User: The target is the FAS1 domain of mouse Stabilin-1.

Target sequence: GPGLLQQLDSVPAFRLFGEQLKHHKLVAQIEAAKAYTIFVPTNHSLETQGNNSVLGIDTVRHHVILGEALSVEVLRKGGHRNSLLGPAHWLVFYNHSGQPEVNHMPLEGPLLEAPGSSLFGLSGIL

Starting minibinder: MSKEELREDARRLLEEAMRKTGGNENEAFRLFFEAYRRRVEGSEPEEAAEVLEEILREFRARQ

Co-folded model of the target and the binder:
């Protein structure tokens, strides 16, 4: 399927977080996984909650799951996964009346599912 | 520690975070997740994560 940068470039709302992934040199690591899921803070989220600052690498890693390309339907069933940041840095899913939330934050904007990759807009920063 | 004790601790941590932030949910959950992760160091990771699922569900049910 398409590479991570190509997918991020196809979604204007994901541009700022895409720059964070490039800044921290995480793209190659993520693409090397057989599958991945990224909860992408939208540009709006980064502008309002991140003060337009560069995020720390651990914050960025918290948004990434390696090894699985999760579907929206899996998110709606609830559950949890470990993030790229490591053990005890969970991503916890909840179906809020049909709207998936991750760690209490609703998904927002484009929800992209492709073979081996899922990119889901997020309304805040983890 | 039993799973029930962990639930009670998690509820208290979230209530404290909500109080400290004046009810600002985004800030409260950031504080809560940090405090909870520290509280469960050395505990079984899956059980700790299941409790988080329950706490978030419980919080939304009260809204």
């Amino acid at each position: 399927g398409p590479g991570l940068l190509q997918q991020l470039d196809s979604v204007p709302a994901f541009r700022l977080f895409g720059e964070q992934l490039k800044h921290h040199k995480l793209v190659a690591q993520i693409e090397a996984a057989k599958a991945y899921t990224i909860f992408v803070p939208t540009n709006h989220s980064l502008e309002t909650q991140g003060n337009n600052s560069v995020l720390g690498i651990d914050t960025v890693r918290h948004h990434v799951i390696l090894g699985e390309a999760l579907s929206v339907e899996v998110l709606r069933k609830g559950g949890h996964r470990n993030s790229l940041l490591g053990p005890a840095h969970w991503l916890v899913f909840y179906n809020h009346s049909g709207q998936p939330e991750v760690n209490h934050m609703p998904l927002e904007g484009p929800l992209l599912e492709a073979p081996g990759s899922s990119l889901f807009g997020l309304s805040g920063i983890l | 520690m039993s799973k029930e004790e962990l639930r009670e601790d998690a509820r208290r941590l979230l209530e404290e975070a909500m109080r400290k932030t004046g009810g600002n949910e985004n800030e409260a959950f950031r504080l809560f997740f940090e405090a909870y992760r520290r509280r469960v160091e050395g505990s079984e990771p899956e059980e700790a994560a299941e409790v988080l699922e329950e706490i978030l569900r419980e919080f939304r049910a009260r809204q």

Structures and binding changes alike come from a model's prediction of each variant's interface, not from measurement.

How does the binder mutant Ser2Thr/Asn26Gln/Val40Ile fare?

Advisor: It is favored by the calculation and becomes the baseline. On the binder's second helix, Asn26 only grazes target His104, whereas the longer Gln26 hydrogen-bonds to target Gln49. Ile40, in a binder loop, rests on target Trp90 as valine did, and binder position 2 makes no lasting contact. The new bond may outweigh the packing lost by binder Glu25 and Tyr36, but no substitution is tested alone.

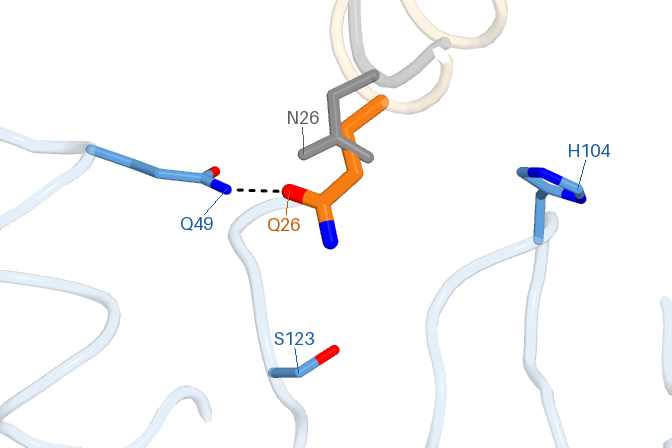
Asn26Gln, with the old side chain gray, the new one orange, and target Gln49, His104 and Ser123 blue. Dashes in these pictures mark polar contacts in a single prediction; some don't hold up in repeat predictions, and the text doesn't count them.

User: What about Gln26Gly/Arg37Tyr/Pro45Trp?

Advisor: The calculation disfavors it, so the baseline stays. Binder Arg37 lies against target Ala88 and His89, while tyrosine there hydrogen-bonds to target His62, Asn103 and the Trp90 backbone. Binder Trp45, like the proline, hardly reaches the target. Glycine at 26 gives up the bond to target Gln49 and may loosen the second helix, perhaps costing more than the tyrosine adds.

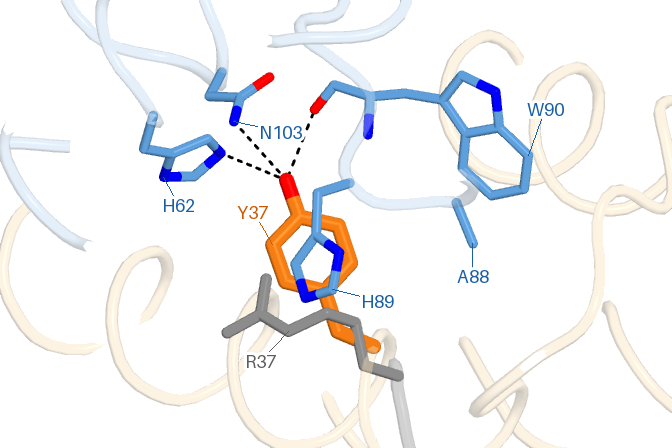
Arg37Tyr with target His62, Ala88, His89, Trp90 and Asn103.

User: And Gln26Asn/Ile40Val/Pro45Ala?

Advisor: This mutant is disfavored. It restores two starting residues: Val40 still packs against target Trp90, but Asn26 lacks the bond to target Gln49. Ala45, early in the binder's third helix, only brushes target Trp90, as proline does. This suggests that binder Gln26, Ile40 or both contribute to the earlier gain.

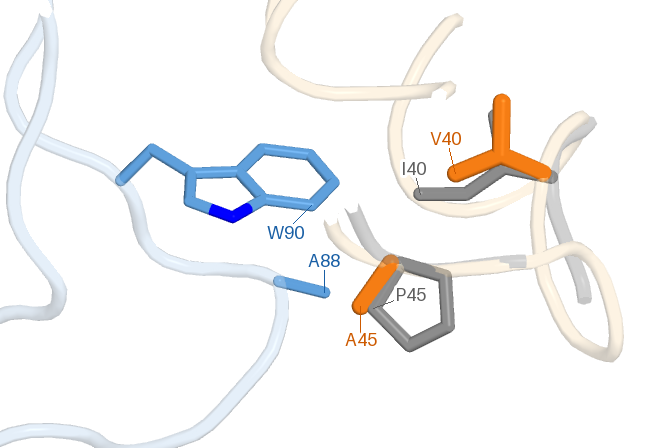
Ile40Val/Pro45Ala beside target Ala88 and Trp90.

User: What happens with Phe33Thr/Pro45Leu/Ala48Ile?

Advisor: It is strongly disfavored, and no reliable bound arrangement emerges. In the baseline, binder Phe33 sits against target Asn103 and binder Ala48 against target Trp90. Removing an aromatic ring while crowding the tryptophan could spoil the fit, though there are no trustworthy new contacts to check.

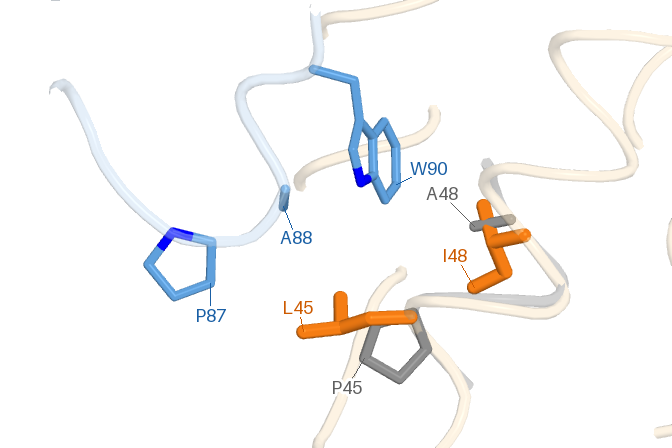
Pro45Leu/Ala48Ile with target Pro87, Ala88 and Trp90.

User: How does Phe33Ile/Arg37Gly/Gly42Pro compare?

Advisor: It comes out about level, and the baseline is kept. Binder Ile33 takes over the packing on target Asn103, Gly37 loses most of arginine's contact, and Pro42 stays off the interface. New packing elsewhere, on target Met105, Leu126 and Trp90, may compensate.

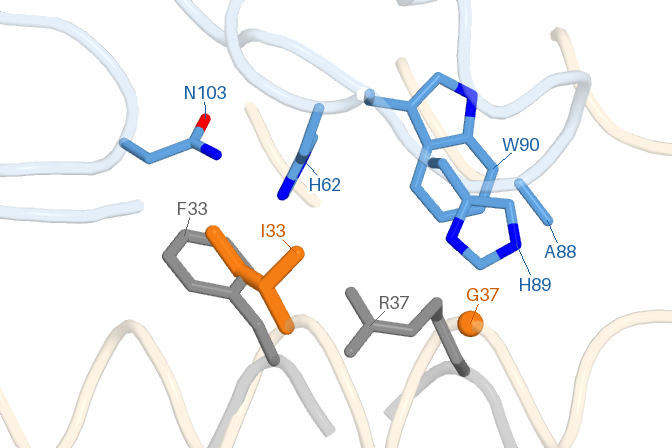
Phe33Ile/Arg37Gly with target Ala88, His89, Trp90 and Asn103.

User: What does Glu27Ala/Arg30Lys do?

Advisor: The calculation favors it, and both substitutions carry forward. Binder Arg30 has no stable contact in the baseline, whereas Lys30 hydrogen-bonds to the backbone of target Ile125, recovering a link that arginine makes in the starting design. Lysine's amine is a good donor for a backbone carbonyl. Binder position 27 makes no steady contact either way, though alanine may help by stabilizing the second helix.

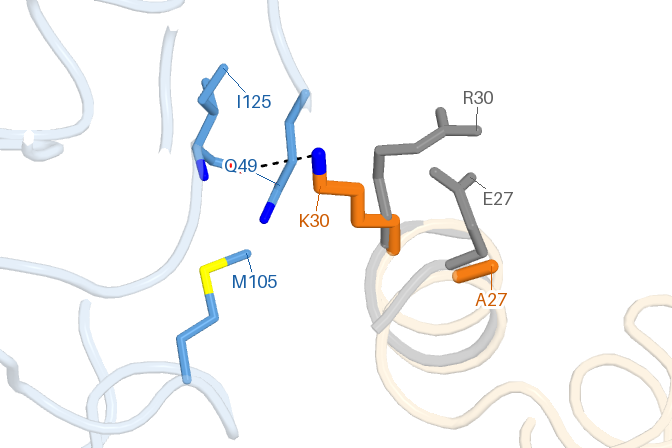
Glu27Ala/Arg30Lys near target Gln49, Met105 and Ile125.

User: And Arg7Leu/Arg37Gly?

Advisor: This pair is disfavored. Position 7, on the binder's first helix, is off the interface with either residue. Gly37 gives up the packing on target Ala88 and His89, and the bonds to the target backbone at Ile125 and His80 also disappear. Glycine is a plausible cause, but the earlier mutant containing it holds level, so context or Leu7 may matter.

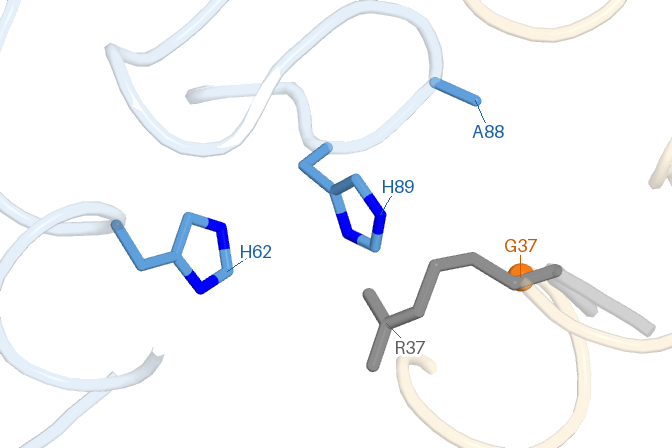
Arg37Gly with target His62, Ala88 and His89.

User: What is the result for Gln26Thr/Lys30Pro/Ile40Trp?

Advisor: The baseline is favored over it. Binder Trp40 reaches target Ala88 as well as Trp90, but Thr26 has no lasting partner and Pro30 loses the bond to target Ile125. Proline also lacks the backbone hydrogen that a helix relies on, so it may distort the second helix.

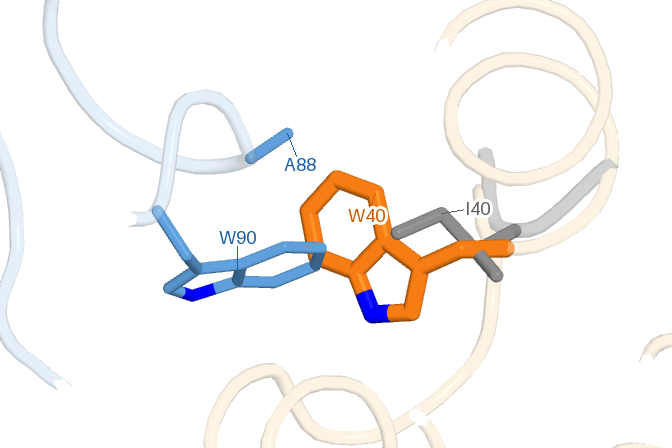
Ile40Trp beside target Ala88 and Trp90.

User: How about Arg37Gly/Leu56Arg?

Advisor: The calculation disfavors it heavily. Leu56, on the binder's third helix, nestles against target Val92 and Asn103. Arginine turns instead to target Tyr94 and His104 and forms a salt bridge with target Glu101. Those contacts apparently cannot repay the lost leucine packing when Gly37 also withdraws from target Ala88 and His89.

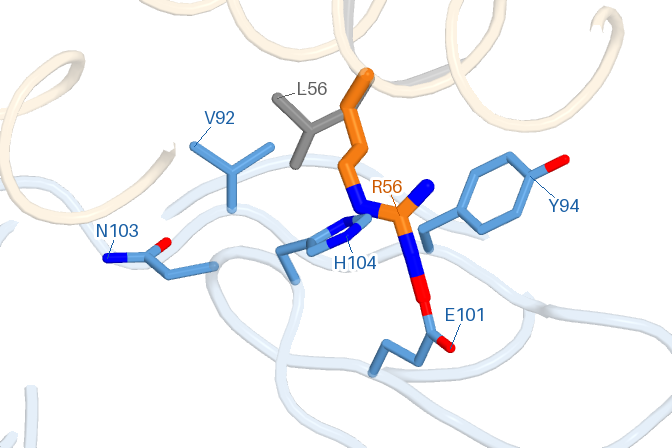
Leu56Arg among target Val92, Tyr94, Glu101, Asn103 and His104.

User: And Tyr36Trp/Ala49Tyr/Glu53Leu?

Advisor: It is disfavored by a wide margin. Binder Glu53 hydrogen-bonds to both the side chain and backbone of target His80, which leucine's hydrocarbon side chain cannot do. Binder Tyr49 adds a bond to the backbone of target Gly79, while binder Trp36 finds no steady partner. Binder Ala48 and Leu56 also lose their usual packing, suggesting that the added bulk displaces the third helix.

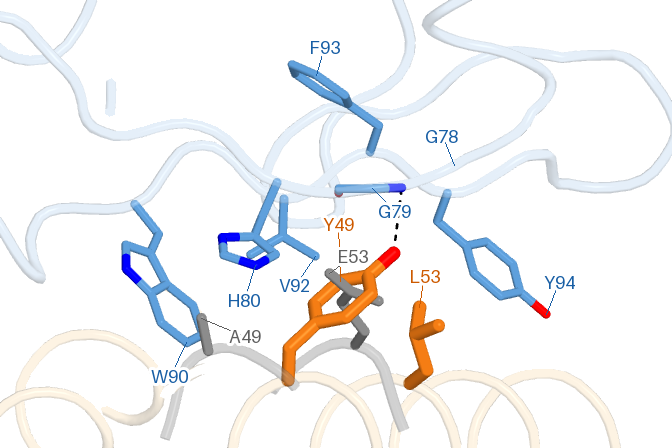
Ala49Tyr/Glu53Leu with target Gly79, His80, Trp90, Val92 and Tyr94.

User: What about Ala49Tyr/Leu56Val?

Advisor: This too is strongly disfavored. Binder Tyr49 again bonds to target Gly79, but the shorter Val56 leaves target Val92 and Asn103. Binder Glu46, Ala48 and Leu52 lose their respective contacts with target His80, Trp90 and Val92. Both tyrosine mutants suggest that binder position 49 suits a small residue, although neither isolates it.

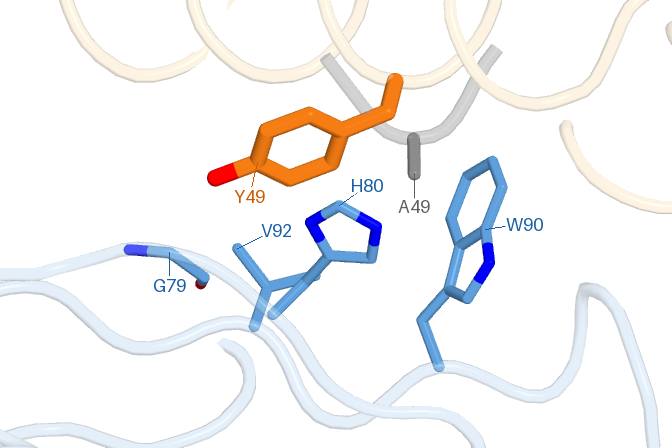
Ala49Tyr with target Gly79, His80, Trp90 and Val92.

User: How does Tyr36Leu/Gly42Pro/Pro45Ala do?

Advisor: It is favored by the calculation and becomes the new baseline. Binder Leu36 packs against target Trp90, which tyrosine only skims. Binder Ala45 meets target Ala88 and uses its own backbone to hydrogen-bond to target Trp90. Pro42 has no steady contact but may shape the start of the third helix. Binder Phe33 now also reaches target Trp90, and binder Gln26 gains target Met105 and Ser123. Pro42 and Ala45 each appear earlier without a gain, so Leu36 or the combination may be responsible.

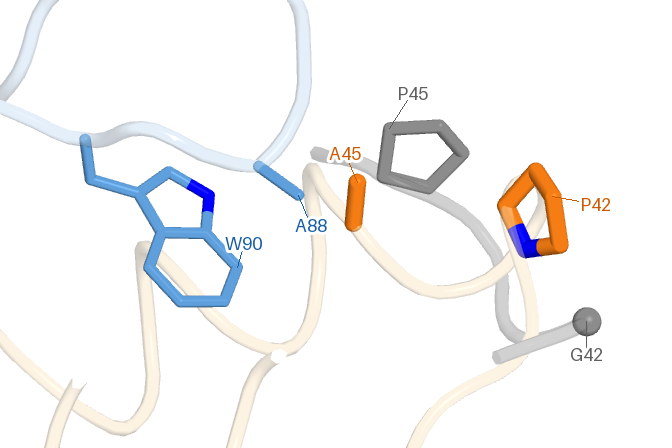
Gly42Pro/Pro45Ala near target Ala88 and Trp90.

User: What comes of Phe33Ser/Arg37Tyr/Arg60Asn?

Advisor: The calculation strongly disfavors it. Small, polar Ser33 abandons phenylalanine's packing on target Trp90, Val92 and Asn103. Binder Asn60 keeps target Tyr94 and bonds to target His104, but loses arginine's links to target His96 and Glu101. Binder Tyr37 trades a bond to target His89 for one to Trp90. Losing central packing and a salt bridge together probably accounts for the drop.

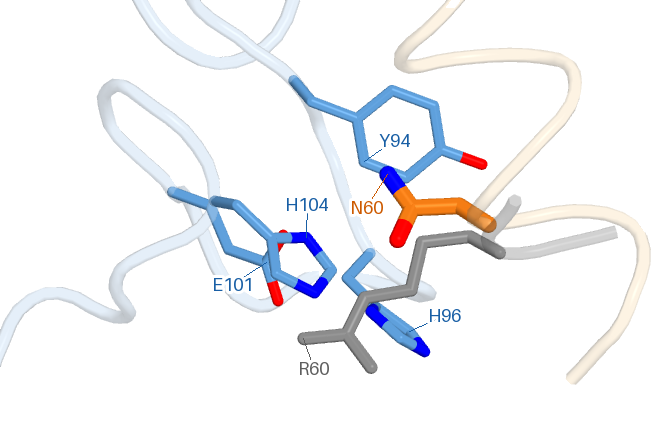
Arg60Asn with target Tyr94, His96, Glu101 and His104.

User: And Arg37Gly/Leu56Thr?

Advisor: It is neither favored nor disfavored, so the baseline stands. Binder Gly37 loses the bond to target His89 and most of its packing, and binder Thr56 shifts from target Val92 and Asn103 to Tyr94. Although binder Ala45 picks up target Pro87, the contacts do not explain why these losses are tolerated.

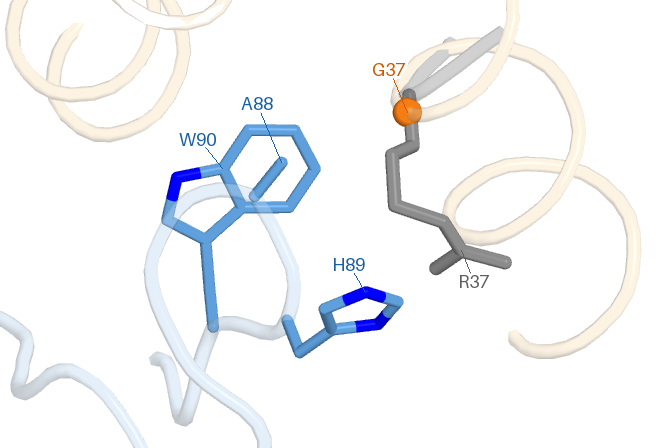
Arg37Gly beside target Ala88, His89 and Trp90.

User: What about Gln26Asp/Phe29Leu/Lys30Arg?

Advisor: That mutant is sharply disfavored. Binder Asp26 rests on target His104, giving up glutamine's bonds to target Gln49 and Ser123 and its packing on target Met105. Binder Leu29 still meets target His104, and binder Arg30 keeps the bond to target Ile125. The shorter, charged aspartate is a suspect, but the previous mutant loses the same bonds and holds level, so removing the Phe29 ring may also matter.

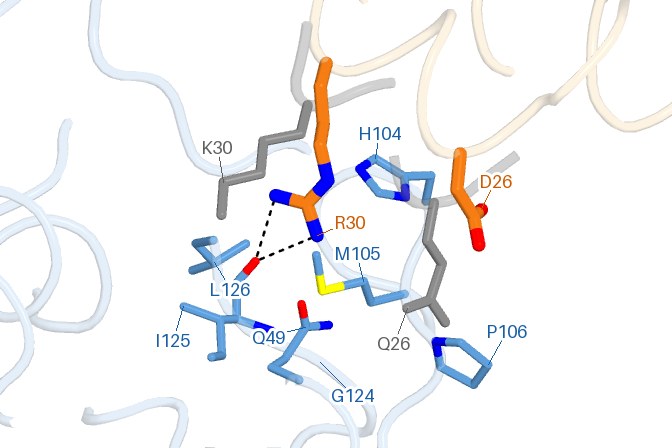
Gln26Asp/Lys30Arg with target Gln49, His104, Met105 and Ile125.

User: How does Phe29Thr/Leu36Val/Ala48Val compare?

Advisor: The calculation disfavors it. Both valines keep contact with target Trp90, while binder Thr29 replaces ring packing on target His104 with a hydrogen bond and touches target Asn103. Nearby, binder Glu25 and Gln26 lose their hydrogen bonds. All three new residues branch close to the backbone, which helices tolerate poorly, and that may contribute.

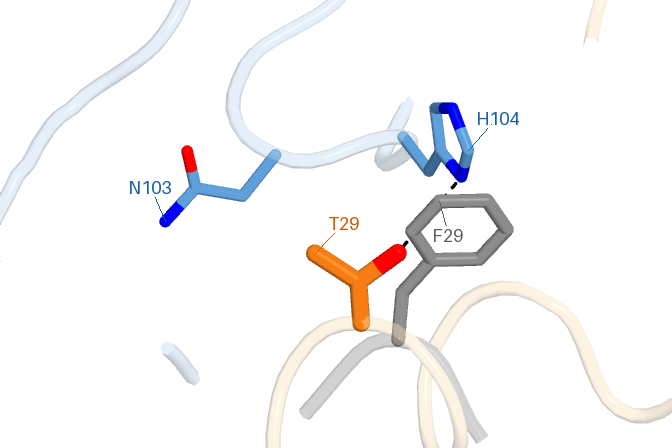
Phe29Thr beside target Asn103 and His104.

User: And Phe29Glu/Lys30Tyr/Phe59Asn?

Advisor: It is heavily disfavored, and the model cannot place the binder with confidence. In the baseline, binder Phe29 and Phe59 both lie against target His104, and binder Lys30 bonds to target Ile125. Making both phenylalanines polar while replacing the lysine plausibly dismantles this end of the interface.

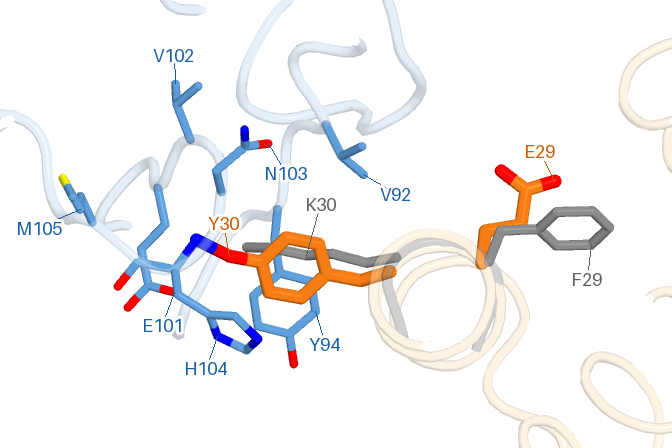
Phe29Glu/Lys30Tyr, with the old binder laid onto the new pose, near target Asn103, His104 and Met105.

User: What does Leu36Phe/Glu46Ser/Arg60Gln give?

Advisor: The baseline is strongly favored over it. Binder Phe36 only grazes target Trp90, echoing the poor contact of other aromatics there, and binder Ser46 drops the bond to target His80. Neutral Gln60 hydrogen-bonds to target Glu101 and His104 but cannot form arginine's salt bridge. Both mutants replacing Arg60 fare badly, suggesting that its charge and reach matter, though each carries other substitutions.

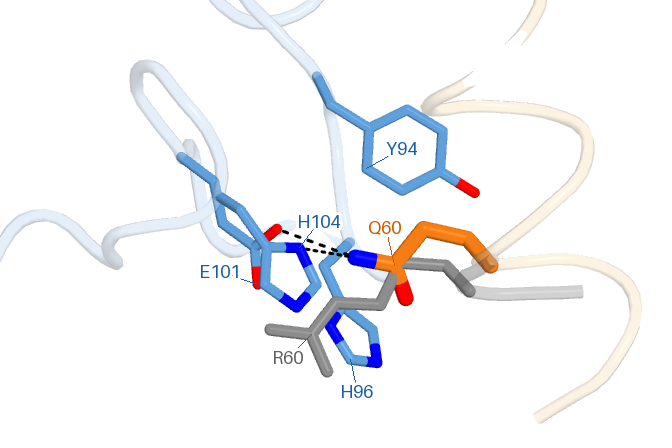
Arg60Gln with target Tyr94, His96, Glu101 and His104.

User: Which design comes out best overall?

Advisor: The current baseline, carrying Ser2Thr/Asn26Gln/Glu27Ala/Arg30Lys/Tyr36Leu/Val40Ile/Gly42Pro/Pro45Ala. The calculation favors it greatly over the start, and its interface is predicted with confidence.

Final sequence: MTKEELREDARRLLEEAMRKTGGNEQAAFKLFFEALRRRIEPSEAEEAAEVLEEILREFRARQ

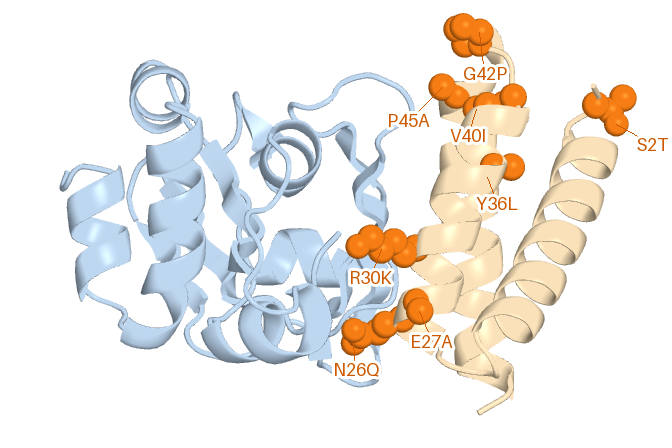
The final complex, with the target pale blue, the binder pale orange and side chains that differ from the start as orange spheres.

User: What does this target want from a binder?

Advisor: The predictions favor a close hydrophobic fit around target Trp90 and Val92, supplied by binder Phe33, Leu36, Ile40, Leu52 and Leu56, with small alanines at 45, 48 and 49. They also favor keeping the rings of binder Phe29 and Phe59 against target His104.

Around that core, the preferred binder residues are polar ones with enough reach: Gln26 for target Gln49 and Ser123, Lys30 for the target Ile125 backbone, Glu46 and Glu53 for target His80, and Arg60 for target His96 and Glu101. Binder Arg37 is dispensable in some combinations.

The calculation disfavors mutants with more bulk at binder positions 48 or 49, polar replacements for the interface phenylalanines, proline at 30, arginine at 56 or a neutral residue at 60. Because substitutions always come in groups, these preferences remain inferences from the predictions.